Fitting an antibody Fv to a HicA family toxin

The site on this target, a type II toxin-antitoxin system HicA family toxin from Cyanophyceae, mixes nonpolar side chains with lysines, glutamates and exposed backbone. A binder has to cover the greasy parts while leaving the polar groups either paired or in water.

Target sequence: MPKKIRELKAILLKAGFICEPGKGSHTKWSHPLLLGKLTLSGQDGADAKPYQEKDVTMALKTLVKRKSEEGIE

Starting Fv: VH: EVQLLESGGGLVQPGGSLRLSCAASGITLRKYAFLYWVRQAPGKGLEWIGSILNRRRSITYYADSAKGRFTISRDNSKNTLYLQMNSLRAEDTAVYYCARDLEDIPFIMGLWGQGTLVTVSS VL: DIQMTQSPSSLSASVGDRVTITCQASESGAYNTLAWYQQKPGKAPKLLIYRVSDLESGVPSRFSGSGSGTDFTLTISSLQPEDFATYYCQQLYTSSSWRYTFGGGTKVEIK

Computed backbone of the complex, before any changes:
Amino acid sequence: MPKKIRELKAILLKAGFICEPGKGSHTKWSHPLLLGKLTLSGQDGADAKPYQEKDVTMALKTLVKRKSEEGIE
Amino acid sequence: EVQLLESGGGLVQPGGSLRLSCAASGITLRKYAFLYWVRQAPGKGLEWIGSILNRRRSITYYADSAKGRFTISRDNSKNTLYLQMNSLRAEDTAVYYCARDLEDIPFIMGLWGQGTLVTVSS
Amino acid sequence: DIQMTQSPSSLSASVGDRVTITCQASESGAYNTLAWYQQKPGKAPKLLIYRVSDLESGVPSRFSGSGSGTDFTLTISSLQPEDFATYYCQQLYTSSSWRYTFGGGTKVEIK
Repeated sequence: MPKKIRELKAILLKAGFICEPGKGSHTKWSHPLLLGKLTLSGQDGADAKPYQEKDVTMALKTLVKRKSEEGIE
Repeated sequence: EVQLLESGGGLVQPGGSLRLSCAASGITLRKYAFLYWVRQAPGKGLEWIGSILNRRRSITYYADSAKGRFTISRDNSKNTLYLQMNSLRAEDTAVYYCARDLEDIPFIMGLWGQGTLVTVSS
Repeated sequence: DIQMTQSPSSLSASVGDRVTITCQASESGAYNTLAWYQQKPGKAPKLLIYRVSDLESGVPSRFSGSGSGTDFTLTISSLQPEDFATYYCQQLYTSSSWRYTFGGGTKVEIK
């Protein structure tokens, strides 16, 4: 089953991402150790698209790599 | 047991310089993505001065009041954060605090030092 | 620049009172970065609440935070003698340079 958009948001919040509002149902997600922003669209109750789940997974992997490179736990 | 301890404050004339240190004990500052300097003028509120982000090339962020005069640096091998203050003015008189991130959240000032007083006066 | 306006600037209350302090930002900032700090005279600030409503470890449950957008509230449900202090809100704005802004503070005094 695909995750809900609210579940992806919860994952990002737990990982220390900052949320900013975007247009419509869009939210922008940033982390101080990452250069780019991640955009999520859709209502909290909607099913995430496969590319949205992948985008979150890749952002988390990049974050883990950056923390390791900087010696951050 | 865990603490941040500021030092280097004192009396200085306008136009002078001071270097503040923030030594950590019971924790390793390298662990934290952001470290912070915040000041408080006597009887006034808190003012963020700047932050330093822990990267191979550190990235620093400054309040407008500090840009061009203050420099934040960190030496992870000495477990110490620094604030170099140049061209000091009377309005820089304040208690200066250092702070570090909350555990696991890299943008919340979770632990603060006790502060060190800087007085800029003729 | 973002301005954070706290209200009231000071208040007097008795032990047991419900105390409400508000914080208003001049524009919406980073959505989940609003924090509240307590400062007693001669002491460093202490984190109470982060991400609008999350209590820091060791903070009594009589403290709560709420709000969204530009309007935020710190509530002390039953004021205790150790709660007489100055309270500051603080928000992070990321759109241009990861800038922090504190509110002007609210002094809570014994009546």

The structures here are predictions, and every verdict on binding is computed from them, with no measurement behind it. Numbering runs sequentially along each chain and follows no antibody scheme. Binder residues are marked VH or VL, and all others are the target's. The starting Fv serves as the current lead until a variant outranks it.

Trial 1. Methionine goes in place of VH Phe34, a CDR-H1 residue that rests on target Pro32. The variant scores below the current lead and is dropped. Its binding mode is uncertain, but a flexible side chain may cover proline less well than a flat ring does.

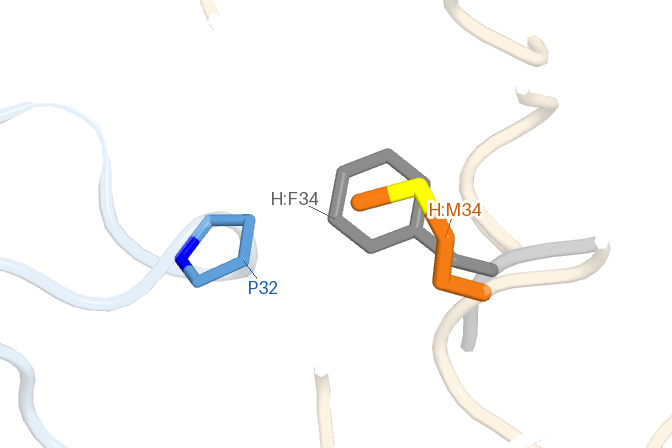
Methionine in place of VH Phe34 near Pro32, with the old side chain gray, the new one orange and target residues blue. Each close-up shows one of several predicted models, with close polar atoms joined by dashes; the text goes by what most predictions agree on, which may be fewer bonds.

Trial 2. Isoleucine in place of VH Phe34 comes with lysine in place of VH Asn54, which hydrogen-bonds from CDR-H2 to the backbone of Glu70. The pair ranks lower and is not kept. The complex cannot be modelled reliably, and losing either the ring on Pro32 or the hydrogen bond could be responsible.

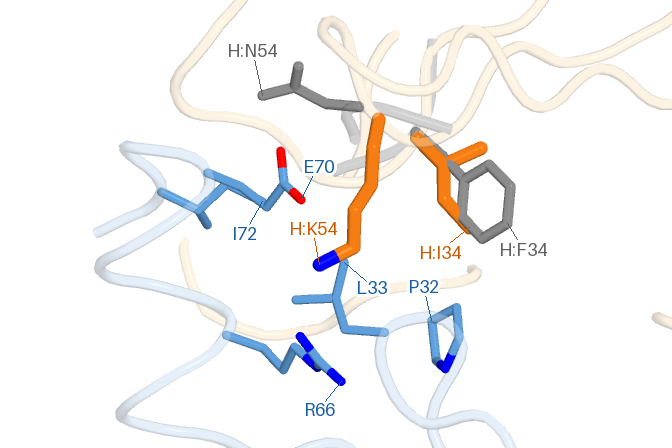
VH Ile34 and VH Lys54, laid onto the earlier design's pose, near Pro32, Leu33, Arg66, Glu70 and Ile72.

Trial 3. Glycine goes in place of VH Arg55, which grazes Leu35 and Glu70, and glutamine in place of VL Trp98, which lies against Ile18 and Pro32. Predicted affinity decreases, so the current lead stands. No dependable pose emerges. Uncovering two nonpolar residues is a plausible cost, though glycine could also loosen CDR-H2.

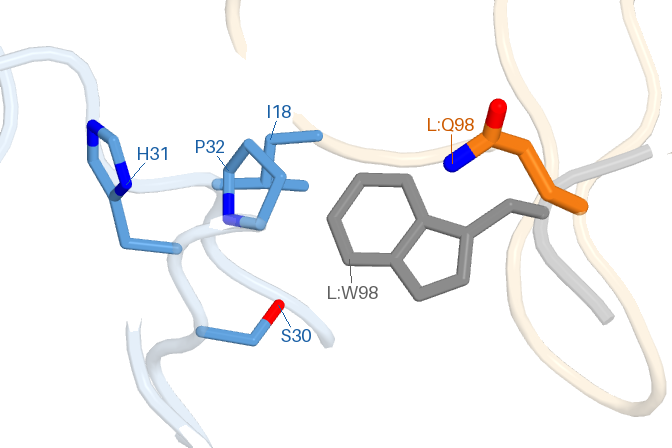
Glutamine in place of VL Trp98, with target Ile18, Ser30, His31 and Pro32.

Trial 4. Threonine goes in place of VH Asp104, which has no steady partner, and arginine in place of VL Tyr31, which contacts Cys19, Glu20 and Pro21. This design scores above the current lead and replaces it. VH Thr104 brushes Lys14, Ala15 and Gly16, while VL Arg31 retains a backbone hydrogen bond with Cys19 but approaches the like-charged Lys9. Elsewhere, VH Lys31 gains a backbone hydrogen bond with Glu73. That bond or the more positive charge may help, but neither change is isolated.

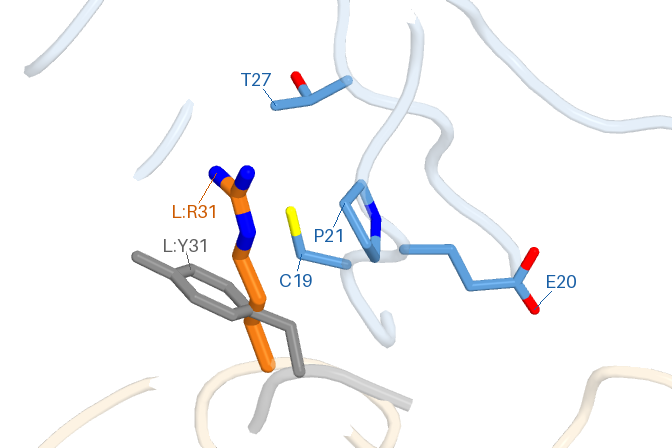
Arginine in place of VL Tyr31, with Cys19, Glu20, Pro21 and Thr27.

Trial 5. Two residues that touch Ile18 change together, with isoleucine in place of VH Phe107 and aspartate in place of VL Thr33. The ranking is about the same, and neither is adopted. Both still touch Ile18, VH Ile107 also reaches Pro32, and VL Arg51 gains contacts with Leu13 and the Phe17 backbone. Gains and losses may be cancelling.

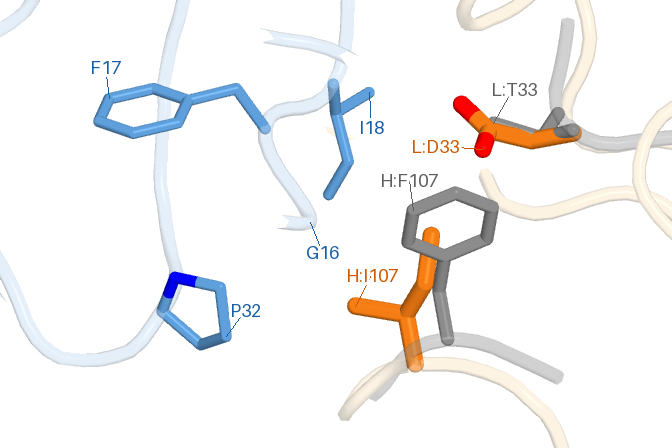
VH Ile107 and VL Asp33, with Gly16, Phe17, Ile18 and Pro32.

Trial 6. Tyrosine returns in place of VL Arg31, which sits on Cys19 and Pro21, and leucine goes in place of VL Trp98, which spans Ile18 and Pro32. The result is far inferior by the score and is discarded. The model cannot place this binder with confidence. Both trials that remove the tryptophan lose ground, suggesting that its broad ring matters, although neither tests it alone.

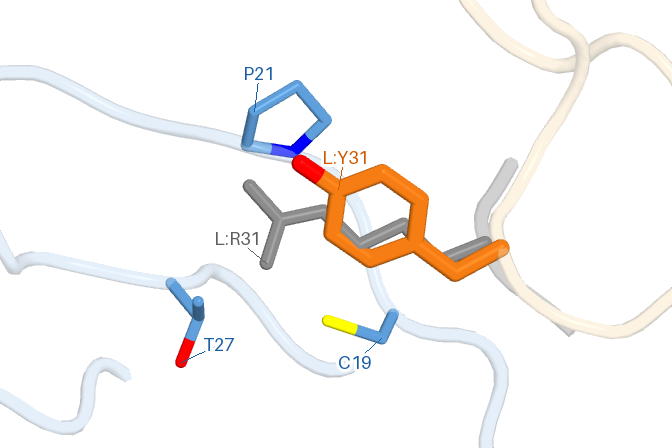
Tyrosine in place of VL Arg31, with Cys19, Pro21 and Thr27.

Trial 7. Histidine goes in place of VH Arg56, whose backbone hydrogen-bonds to Glu70, and tryptophan in place of VH Pro106, which touches Gly16 and Pro32. Together they are predicted to stabilize the complex, and both carry forward. VH His56 preserves the backbone bond. VH Trp106 covers target Gly16, Ile18, His31 and Pro32 and hydrogen-bonds to the Gly16 backbone, while VH Thr104 settles onto Ala15. An indole offers both nonpolar surface and a hydrogen-bond donor, which seems to suit this patch, though the histidine may contribute too.

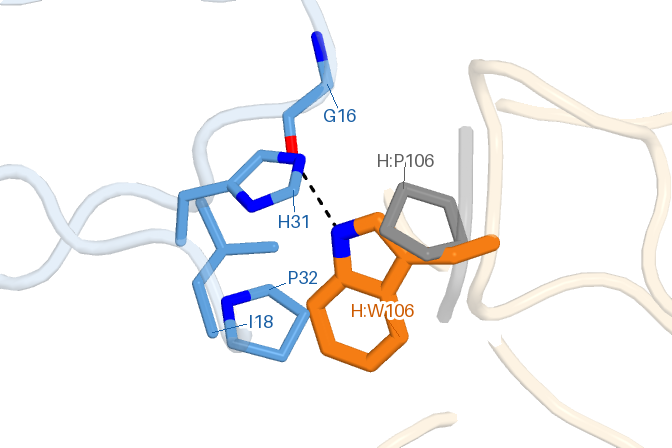
Tryptophan in place of VH Pro106, with target Gly16, Ile18, His31 and Pro32.

Trial 8. Histidine is tried in place of VH Lys31, which holds the terminal Glu73 through packing, a backbone hydrogen bond and a salt bridge. Predicted affinity is essentially unchanged, so lysine stays. Histidine keeps the first two interactions and trades the salt bridge for a hydrogen bond, apparently an even exchange.

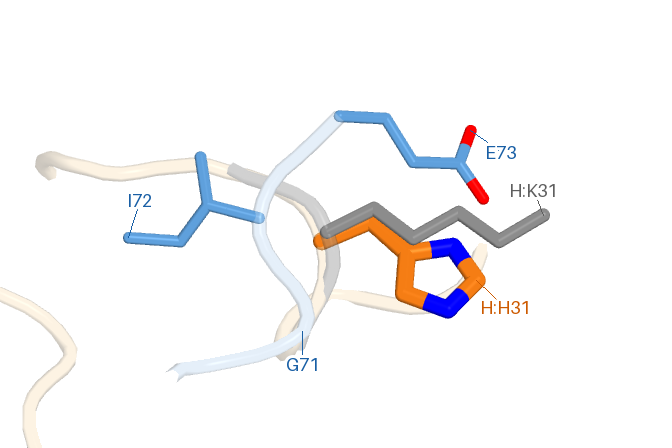
Histidine in place of VH Lys31, with Gly71, Ile72 and Glu73.

Trial 9. Methionine goes in place of VH Leu53, which leans on Pro32, and aspartate in place of VH Asn54, now only skimming Glu70 and Ile72. The variant ranks far lower and is set aside. Its pose is unresolved, but a carboxylate near Glu70 could be repelled, and methionine may fit the proline less snugly.

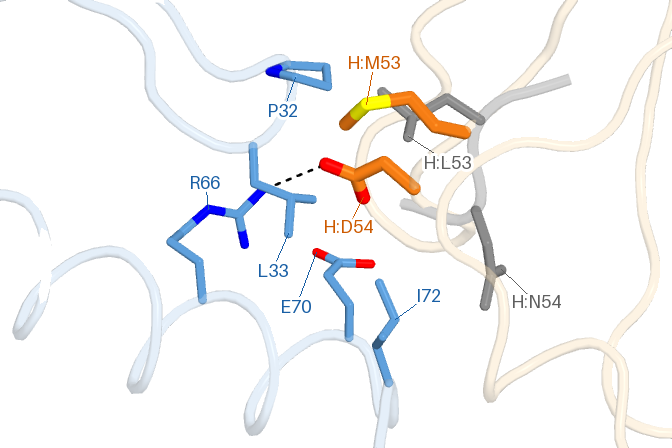
VH Met53 and VH Asp54, with Pro32, Leu33, Arg66, Glu70 and Ile72.

Trial 10. Tryptophan in place of VH Asn54, beside Glu70 and Ile72, accompanies phenylalanine in place of VL Leu92, which contacts Ile18. The pair scores far below the current lead, which stays. VL Phe92 still meets Ile18, but VH Trp54 finds no steady partner and VH Lys31 loses its whole hold on Glu73. Added bulk at either position may shift the binder away from the target's tail.

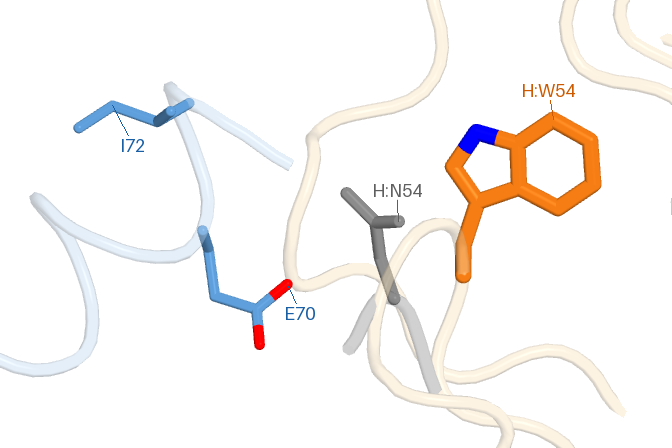
Tryptophan in place of VH Asn54, with Glu70 and Ile72.

Trial 11. The only change is tyrosine in place of VH Phe107, which lies on Ile18. Predicted affinity increases, making this the current lead. The ring stays on Ile18, and VL Arg31 is again close to Lys9. These contacts do not explain the gain, as the added hydroxyl shows no hydrogen bond to the target.

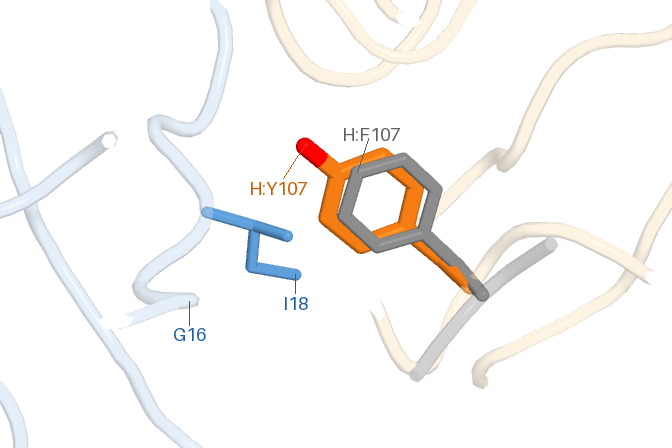
Tyrosine in place of VH Phe107, with Gly16 and Ile18.

Trial 12. Asparagine goes in place of VL Thr94, a CDR-L3 residue set against Glu20. The two designs score about level, and threonine is retained. Asparagine hardly reaches Glu20, but the VL Ser95 backbone now bonds to that glutamate, and CDR-L1 gains packing on Ile18 and Pro21. The neighbours probably compensate.

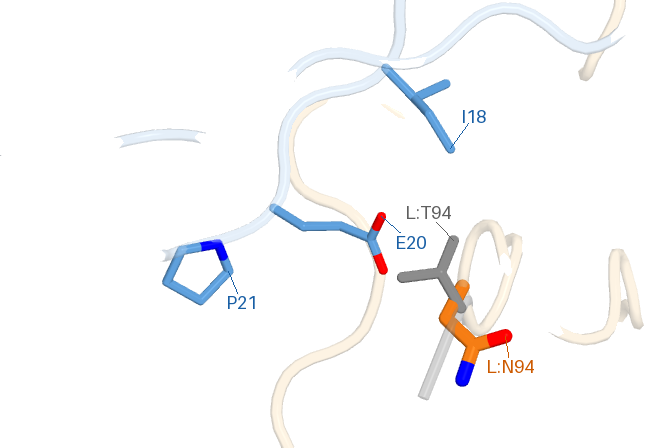
Asparagine in place of VL Thr94, with Ile18, Glu20 and Pro21.

Trial 13. Leucine goes in place of VH Phe34, on Pro32, and lysine in place of VL Arg51, in light contact with Leu13 and Lys14. The combination is predicted to destabilize the complex greatly and is rejected. Leucine still touches Pro32, but the lysine has no lasting contact, and VH loses packing on Ile72, Glu70 and Gly16. Such scattered losses suggest that the binder sits differently, through either change or both.

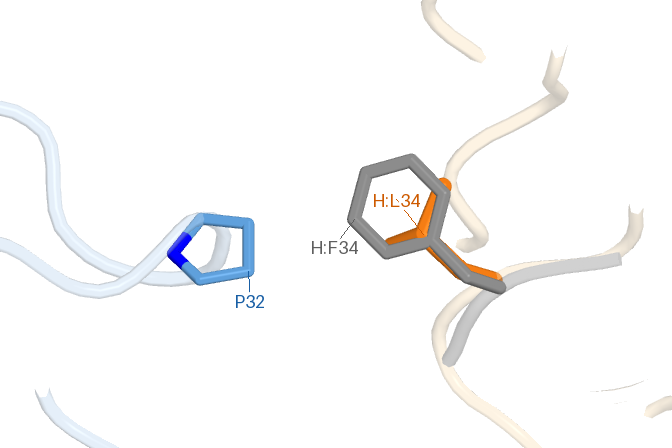
Leucine in place of VH Phe34, with Pro32.

Trial 14. Tyrosine in place of VH Phe34 adds just a hydroxyl to the ring on Pro32. It ranks lower, so phenylalanine remains. The proline contact survives and VL Arg31 is no longer near Lys9, which leaves the drop unexplained. Perhaps the hydroxyl is crowded or poorly solvated.

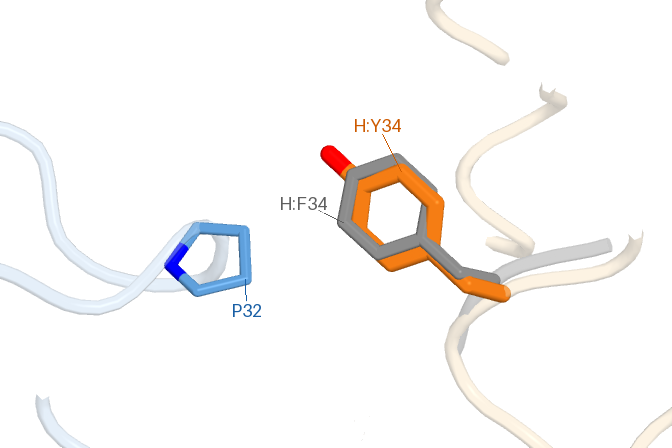
Tyrosine in place of VH Phe34, with Pro32.

Trial 15. Isoleucine goes in place of VH Tyr107, which rests on Ile18. Predicted affinity decreases sharply, and tyrosine is kept. There is no trustworthy pose to inspect. Isoleucine is tolerated here in trial 5, alongside VL Asp33 and before VH Trp106 arrives, so its effect appears to depend on its surroundings.

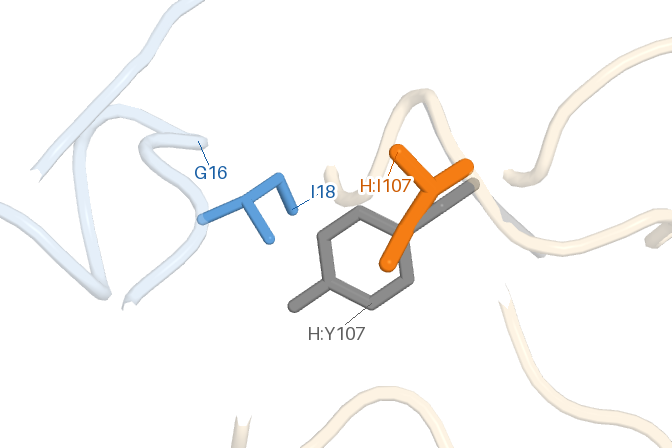
Isoleucine in place of VH Tyr107, with Gly16 and Ile18.

Trial 16. Phenylalanine goes in place of VH Ile105, which only grazes Leu13. The variant is superior by the score and becomes the current lead. The ring lies against Lys14, plausibly using the lysine's long hydrocarbon stem. This seems to outweigh VH Glu103 nearing the like-charged Glu73 and the loss of some packing on Glu70 and Gly16.

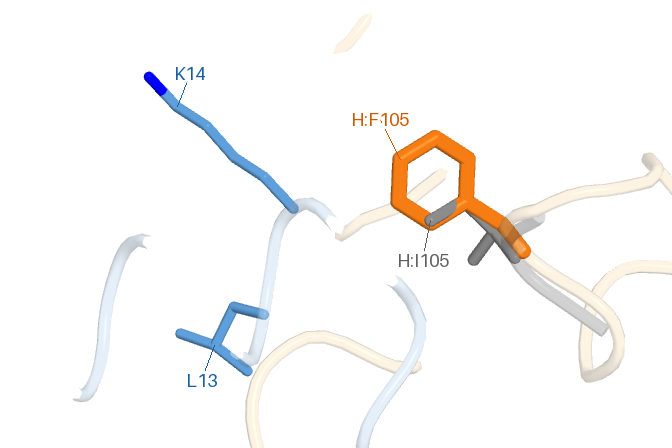
Phenylalanine in place of VH Ile105, with Leu13 and Lys14.

The design from trial 16 is the best overall, ranking far higher than the start with a confidently predicted interface. Its new residues are His56, Thr104, Phe105, Trp106 and Tyr107 in VH, and Arg31 in VL.

Final Fv: VH: EVQLLESGGGLVQPGGSLRLSCAASGITLRKYAFLYWVRQAPGKGLEWIGSILNRHRSITYYADSAKGRFTISRDNSKNTLYLQMNSLRAEDTAVYYCARDLETFWYIMGLWGQGTLVTVSS VL: DIQMTQSPSSLSASVGDRVTITCQASESGARNTLAWYQQKPGKAPKLLIYRVSDLESGVPSRFSGSGSGTDFTLTISSLQPEDFATYYCQQLYTSSSWRYTFGGGTKVEIK

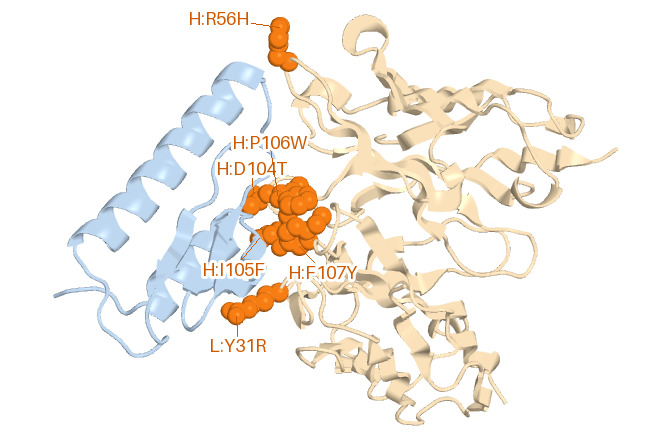
The whole final complex, with the target pale blue, the binder pale orange and side chains that differ from the start as orange spheres.

The predictions favor a binder that covers target Ile18 and Pro32 with rings and leucines. VH Trp106 and VL Trp98 span both residues, VH Tyr107 and VL Leu92 meet Ile18, and VH Phe34 and VH Leu53 meet Pro32. The choice of ring matters: single changes favor tyrosine at VH 107, but phenylalanine over tyrosine at VH 34. Phenylalanine is also preferred to isoleucine at VH 105, against the helix at Lys14.

Around this core, the favored design makes hydrogen bonds that involve backbone, linking VH Trp106 to Gly16, VH His56 to Glu70 and VH Lys31 to Glu73. The rim allows some polar substitutions, such as histidine at VH 31 and asparagine at VL 94. The predictions argue against replacing VH Phe34, or putting isoleucine at VH 107 once VH Trp106 is present. On the weaker evidence of paired changes, they also discourage shrinking VL Trp98 or putting a charged or bulky side chain in place of VH Asn54.